The most distinctive residue of this site was an arginine on one of the target's helices, held by a row of acidic binder side chains next to a largely hydrophobic surface. The target was a nitroreductase from Ktedonobacterales, and the binder a 63-residue helical minibinder. All structures and outcomes here were computed, and none was confirmed by experiment.

Target: MSTDAISSTPPRNPPKFLNNVMKFVLASPLHSIFSKSLLLLTFTGRKSGKSFTIPLGYRQDGNTIFLFTDHKWWKNLVGNAPVTLHLKGKQVSGTAEVIEDKEVTEKELQTFLLVNPNAARAYSVTMDAAGQPDPNQLRDAARRFMHIRIHLA

Starting binder: SPEELEALFDQAEDRYEEAYRNYEENPSPETQKALIVAALTAATVEALQDRGGPFLESFFNPN

Predicted complex (target, then binder):
Amino acid sequence: MSTDAISSTPPRNPPKFLNNVMKFVLASPLHSIFSKSLLLLTFTGRKSGKSFTIPLGYRQDGNTIFLFTDHKWWKNLVGNAPVTLHLKGKQVSGTAEVIEDKEVTEKELQTFLLVNPNAARAYSVTMDAAGQPDPNQLRDAARRFMHIRIHLA
Amino acid sequence: SPEELEALFDQAEDRYEEAYRNYEENPSPETQKALIVAALTAATVEALQDRGGPFLESFFNPN
Repeated sequence: MSTDAISSTPPRNPPKFLNNVMKFVLASPLHSIFSKSLLLLTFTGRKSGKSFTIPLGYRQDGNTIFLFTDHKWWKNLVGNAPVTLHLKGKQVSGTAEVIEDKEVTEKELQTFLLVNPNAARAYSVTMDAAGQPDPNQLRDAARRFMHIRIHLA
Repeated sequence: SPEELEALFDQAEDRYEEAYRNYEENPSPETQKALIVAALTAATVEALQDRGGPFLESFFNPN
């Protein structure tokens, strides 16, 4: 029995110097290593008014970007918040839509994992030999992760 | 290969957790450097896996 699949995140409250190191790397030319597989999502904190930029894995279908997070920053996106993305080397604007319907989340997470099966471990989802996610684990993940769509301008 | 990258990430994450504990027990320039290297290594392997980046994301959340 492996517990490592559950511990894909760092310990809570990483030292602030690590946050600063990661921000420095993403602001430098070295970000290109990460931006091949990730986007950068920029939004305004609803209480502070400060700008926050988060690196995220994504799926794109036409003008819609599909994101999932188990972190609380999604609360800043309610009410169709405007956002900026650094996506495939370009800056683009968009509008966030927070998805509260768990059945929609489950279906779109399923599609995300079929396209990005390497991501399954991050959601504690096992992919079977036919490449299909375990349905019970997928349902559980859809309850732990908040789903966001970004509608590109 | 995806299996090789998965094993590399498991190792990198384990080393990050060890480096984190070492830094907590003995904050010093050496344990700080080891922790930075371990964190960057794990984040890089995660990016190569194309798995969505939850390890990297955790460094950018308030709180």

That arginine was R121, and its partners were E6, D10 and E13 on the binder's first helix. The second helix lay against the target's F17, L18, V21, M22 and F34, while the third reached the strand around its P55. Each mutant was compared with the reference, meaning the best design so far.

The first mutant was A39Y, in the second helix, where alanine rested against the target's L18. All told, it was predicted to bind about as well as the reference, and was not kept. Tyrosine also reached the target's M22, but the binder's L40 and F59 lost that methionine, so the ring may only have traded one contact for others.

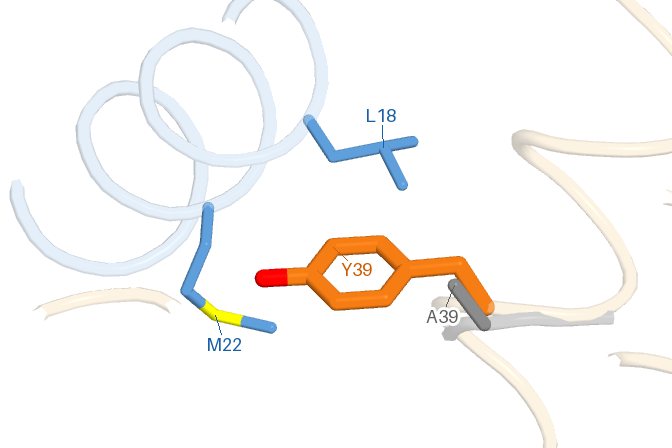
A39Y beside the target's L18 and M22, with the old side chain gray, the new one orange and target residues blue. Here and below, any dashes link polar atoms that lie close in one sampled model; the text counts only contacts that most of the models share.

F55E changed a third-helix phenylalanine that lay against the target's P10. Its predicted effect on binding was a large reduction. No reliable binding arrangement emerged, perhaps because a carboxylate was costly to bury where a nonpolar ring had been.

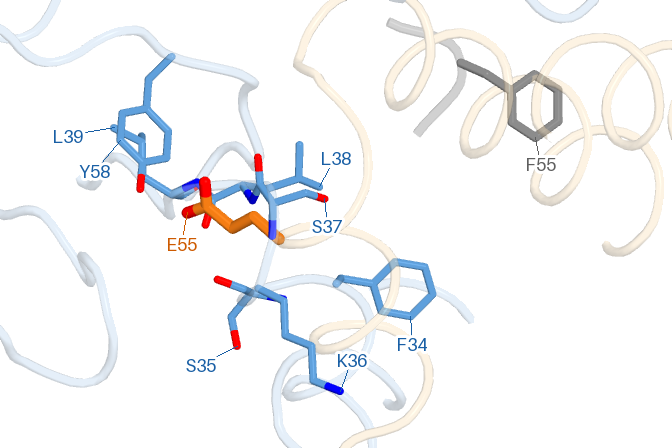
F55E laid onto the earlier pose, with the target's F34 to L39 and Y58.

Consider Y23R/F60Q. Y23 in the first helix covered the target's P15 and F17, and F60 in the third sat among its M22, K23, L26 and P55. Predicted affinity fell sharply, leaving no dependable pose. Both replacements put polar groups against mostly hydrophobic surface, and either could have been responsible.

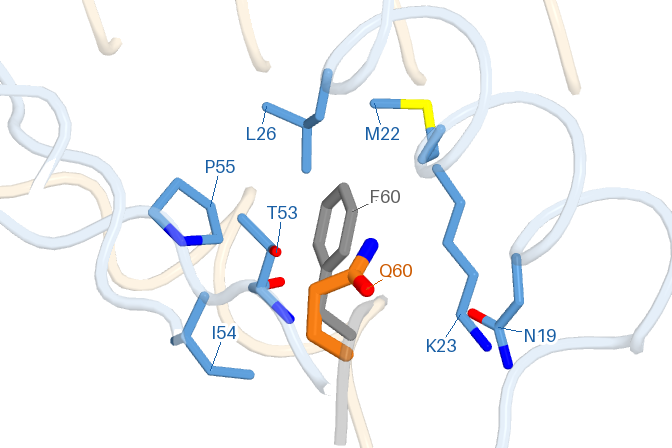
F60Q among target residues including M22, K23, L26 and P55.

Y23H changed that same tyrosine alone. With this replacement, the binder was expected to bind about equally well, and the reference stayed. Histidine kept the target's F17 and let go of P15, suggesting that a smaller ring was enough here.

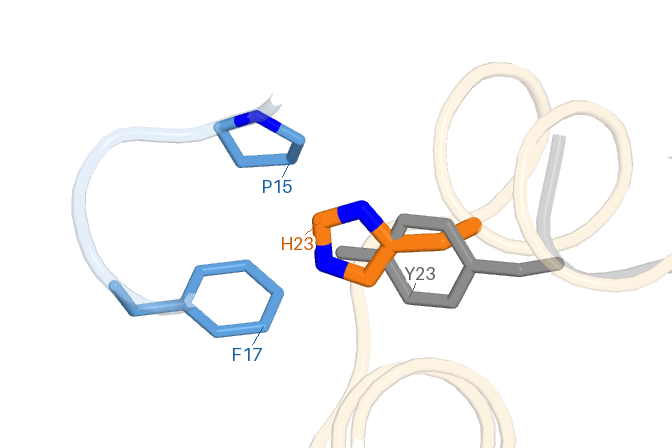
Y23H with the target's P15 and F17.

Y16K/A43K replaced a first-helix tyrosine touching the target's P10, P11 and L18, and a second-helix alanine against its F34. In the model, the pair left the binder far worse at binding. It could not be placed with confidence. Both lysines plausibly brought charge into nonpolar surroundings, though their effects could not be separated.

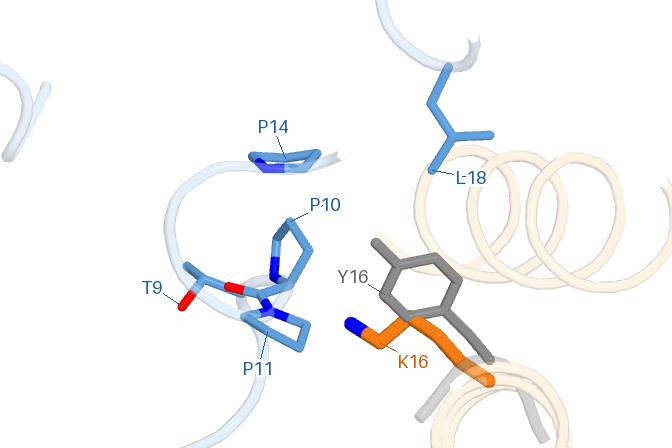
Y16K laid onto the earlier pose, near the target's P10, P11, P14 and L18.

Y20S removed a first-helix ring that contacted the target's P11 and P15 and hydrogen-bonded to its N13 backbone. Overall, this mutant was predicted to bind more strongly, and it became the reference. Serine touched only P11, while the binder's P62 gained the target's I54. The lost contacts hardly explained a gain, but a smaller residue may have let the proline-rich loop settle more easily.

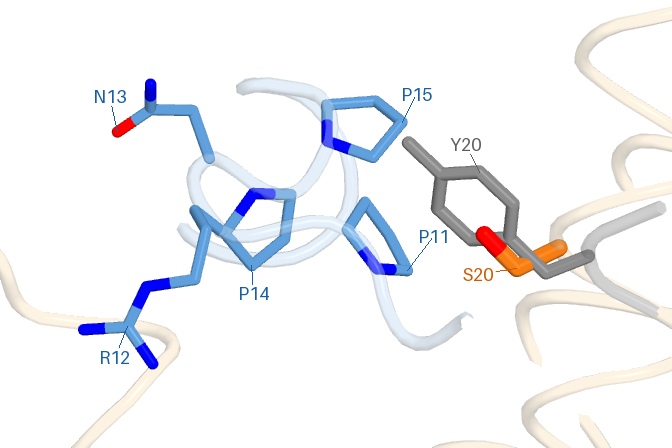
Y20S against the target's loop from P11 to P15.

Next came D10Q/Y16T, both in the first helix. D10 formed a salt bridge with the target's R121, and Y16 by now only grazed its P11, P14 and L18. The computed effect was a large loss of binding, with no trustworthy pose. Glutamine could not supply the charge, and threonine favors helices less than tyrosine does. This was the second damaging pair involving Y16, but neither isolated it.

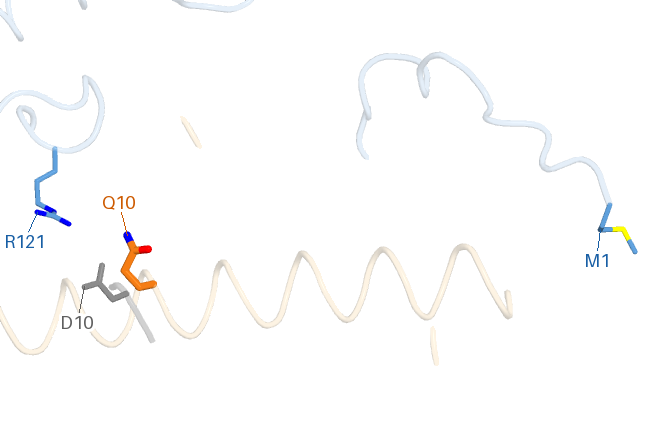
D10Q with the target's M1 and R121.

Take D50G/N63D. D50, in the loop after the second helix, made a backbone hydrogen bond to the target's N116, while the terminal N63 had no lasting contact. Predicted affinity was lowered. G50 only brushed the target's S37 and N116, and D63 hydrogen-bonded to its K72 backbone. Glycine may have loosened the loop, although the replacement at the tail could also have contributed.

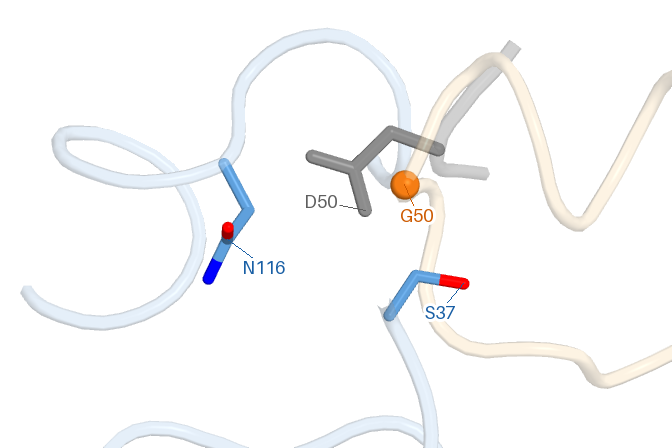
D50G near the target's S37 and N116.

E17D/A42F altered a first-helix glutamate that skimmed the target's P10 and a second-helix alanine with no stable target contact. With both in place, the binder was expected to bind better, and this became the reference. D17 had no persistent partner and F42 just reached the target's S8. Elsewhere, the binder's F9 met the target's R121 and its F59 met N19, while P62 left I54. The benefit may have been indirect, and neither replacement could be credited alone.

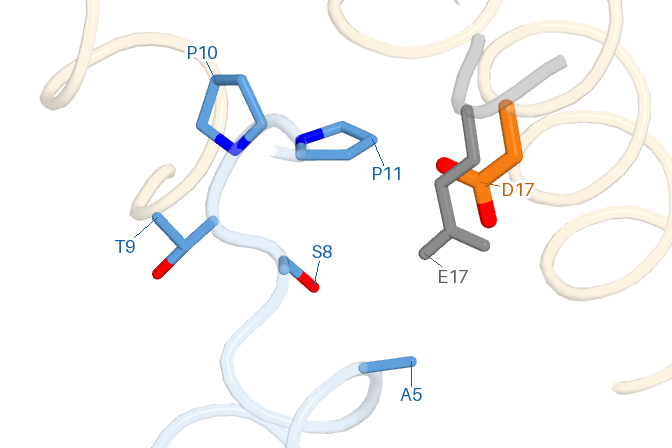
E17D near the target's A5 and S8 to P11.

F59L shrank a third-helix residue lying against the target's P14, L18, N19 and M22. In the model, it left the binder better at binding, and it was carried forward. Leucine kept P14 and L18 and made a backbone hydrogen bond to N19. The binder's L48 also gained the target's I33, although hydrogen bonds to its S37 and N116 disappeared. A smaller hydrophobic side chain probably let the helix seat more comfortably.

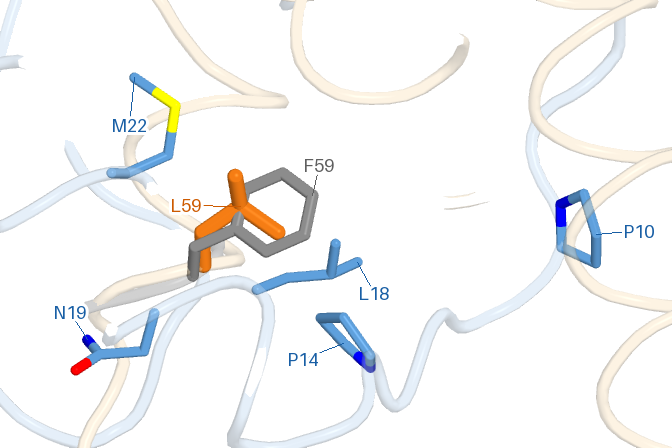
F59L with the target's P10, P14, L18, N19 and M22.

Q11E added a charge at a first-helix position that had no regular contact with the target. On balance, the mutant was predicted to bind much more weakly. The pose shifted, bringing E11 against the target's P15 and L18, unlikely partners for a carboxylate. The contacts did not reveal why it moved.

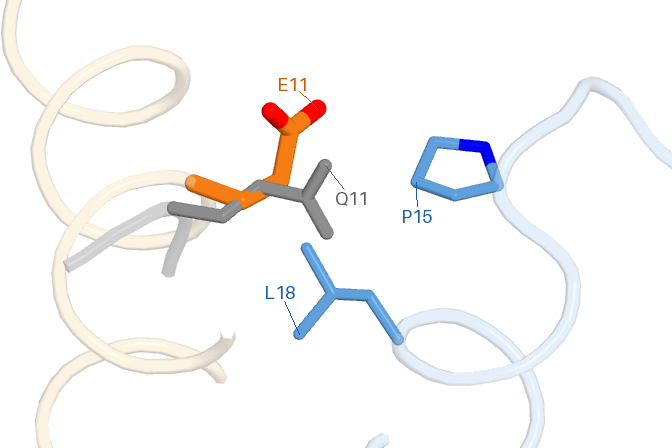
Q11E with the target's P15 and L18, the old binder laid onto the new pose.

D50Y returned to the loop aspartate, now only lightly touching the target's S37, N118 and A119. The modelled effect on binding was a reduction. Tyrosine lay against the target's N118, A119 and R121, and new contacts appeared elsewhere, but the binder's Q49 lost its bond to N118, L40 left V21 and L48 left I33. Both mutants lacking D50 fared worse, so its charge may have been useful near the binder's R51 and the target's R121, which sat close together.

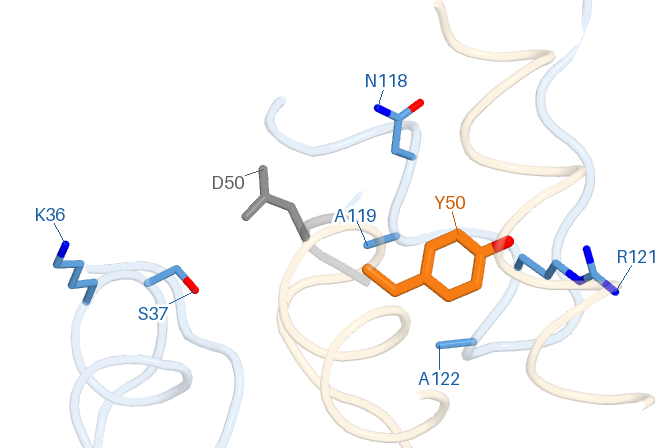
D50Y with target residues including S37, N118, A119 and R121.

Now consider A39Y again, on the updated reference, where alanine still touched the target's L18. This time predicted affinity dropped steeply. As before, tyrosine reached L18 and M22 and the binder's L40 lost M22, so those contacts did not explain the difference. The intervening replacements may have left less room to accommodate a ring.

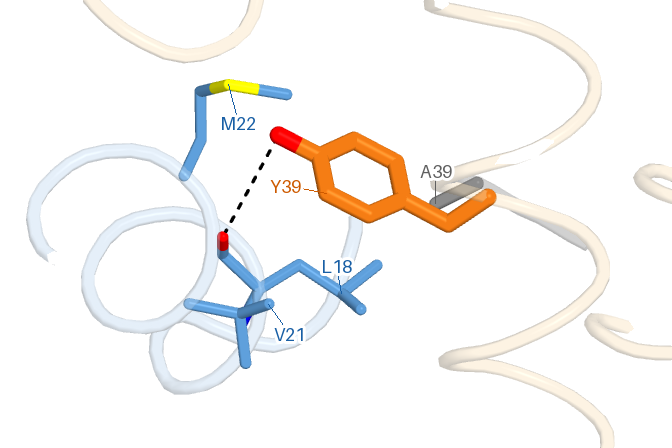
A39Y with the target's L18, V21 and M22.

Q49H changed a glutamine at the end of the second helix that made a backbone hydrogen bond to the target's N118. With histidine there, the binder was expected to bind worse. The bond survived, while the binder's L40 lost the target's M22. Histidine's lower helix propensity might have mattered, but the cause was unclear.

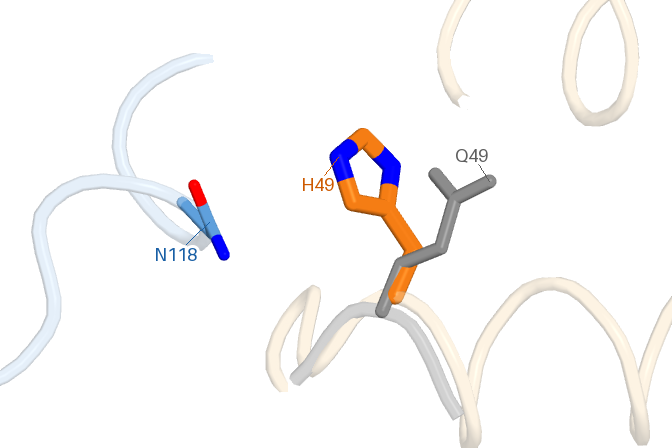
Q49H beside the target's N118.

T44I replaced a second-helix threonine in glancing contact with the target's I33 and F34. In the model, it left binding essentially unchanged and was not adopted. Isoleucine touched the same residues just as lightly, probably too little for its extra hydrophobicity to count.

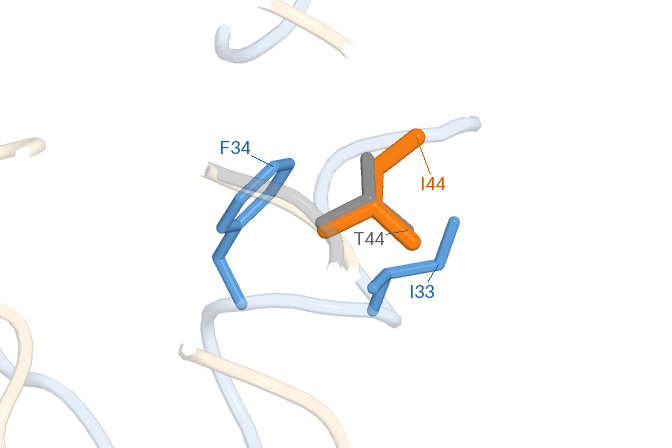
T44I next to the target's I33 and F34.

L5Q changed a leucine near the start of the first helix with no consistent target contact. All told, the mutant was predicted to bind no differently, so the reference stood. Glutamine likewise found no partner, as would be expected outside the interface. The binder's D50 regained hydrogen bonds to the target's N116 without evident benefit.

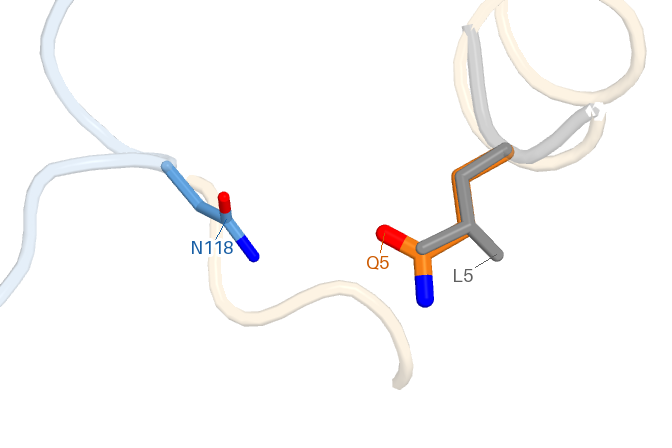
L5Q with the target's N118.

N61S shortened a tail residue that both touched and hydrogen-bonded to the target's H71. Its computed effect was neutral, and it was left out. Serine kept the contact without the bond, and the binder's A47 picked up the target's I33. That hydrogen bond apparently contributed little.

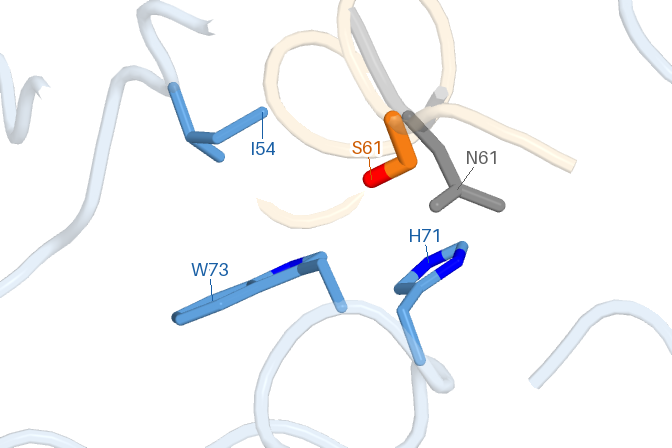
N61S with the target's I54, H71 and W73.

Take E57Y, in the third helix. The glutamate lay against the target's I54, L56 and H71 and hydrogen-bonded to its T69 and W73. Predicted affinity was greatly lowered. Tyrosine instead met the target's G57, F112 and A119, while the binder's F60 lost I54 and P62 lost F52. The ring probably could not reproduce the carboxylate's fit in that polar niche.

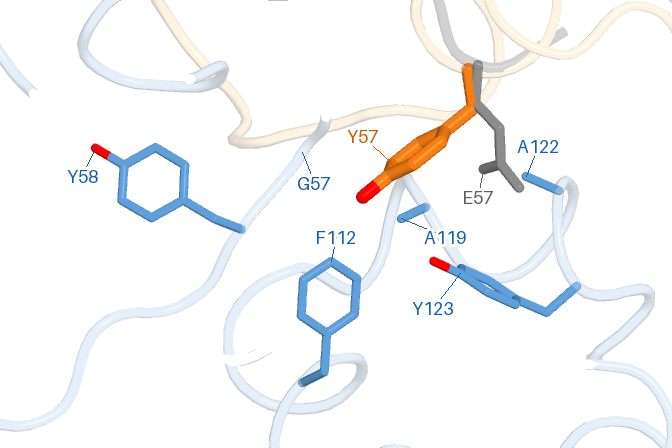
E57Y with target residues including G57, F112 and A119, the old binder laid onto the new pose.

L56V trimmed a third-helix leucine nestled among the target's M22, F34 and P55. With valine there, the binder was expected to bind far worse. It kept P55 and found the target's L38 but lost M22 and F34, and the backbone bond between the binder's G52 and the target's G57 disappeared. Valine was likely too short to span the patch, and its branching suits a helix less well.

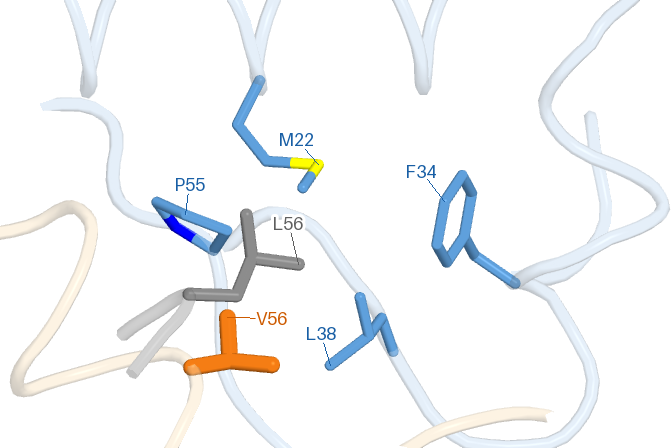
L56V among the target's M22, F34, L38 and P55.

The best design overall was Y20S/E17D/A42F/F59L, predicted to bind far better than the starting binder and with a confidently modelled interface. In its final structure, the binder's E13 and D17 also formed salt bridges with the target's R12.

Final binder: SPEELEALFDQAEDRYDEASRNYEENPSPETQKALIVAALTFATVEALQDRGGPFLESLFNPN

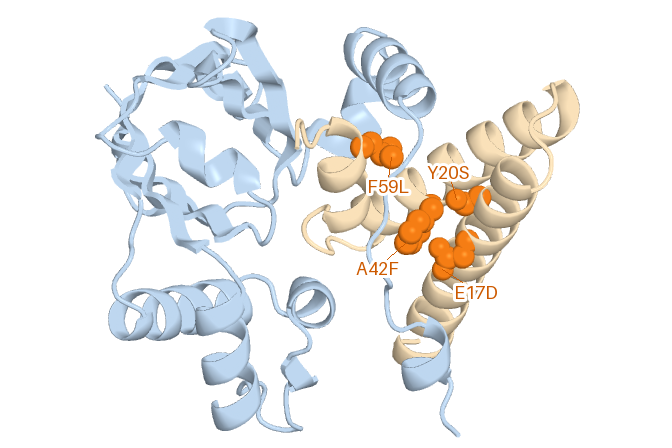
The final complex, with the target pale blue, the binder pale orange and side chains that differ from the start as orange spheres.

For this target, the predictions favored a hydrophobic center flanked by well-placed acids. The clearest preferences in the binder were leucine at 56 against the target's M22, F34 and P55, glutamate at 57 bonding to its T69 and W73, and phenylalanine at 55 beside its proline-rich loop. Binder residues L35, I36, L40 and F60 completed the nonpolar face, while E6, D10 and E13 met the target's R121, though none of these was changed alone.

Smaller side chains were favored at binder positions 20 and 59, serine and leucine respectively, and D17 and F42 were supported only as a pair. Positions 5, 23, 44 and 61 each tolerated a single replacement. The predictions argued against adding charge to the nonpolar face or at 11, putting tyrosine at 39, 50 or 57, shortening L56, and swapping Q49 for histidine. Extra contacts alone were a poor guide to predicted binding.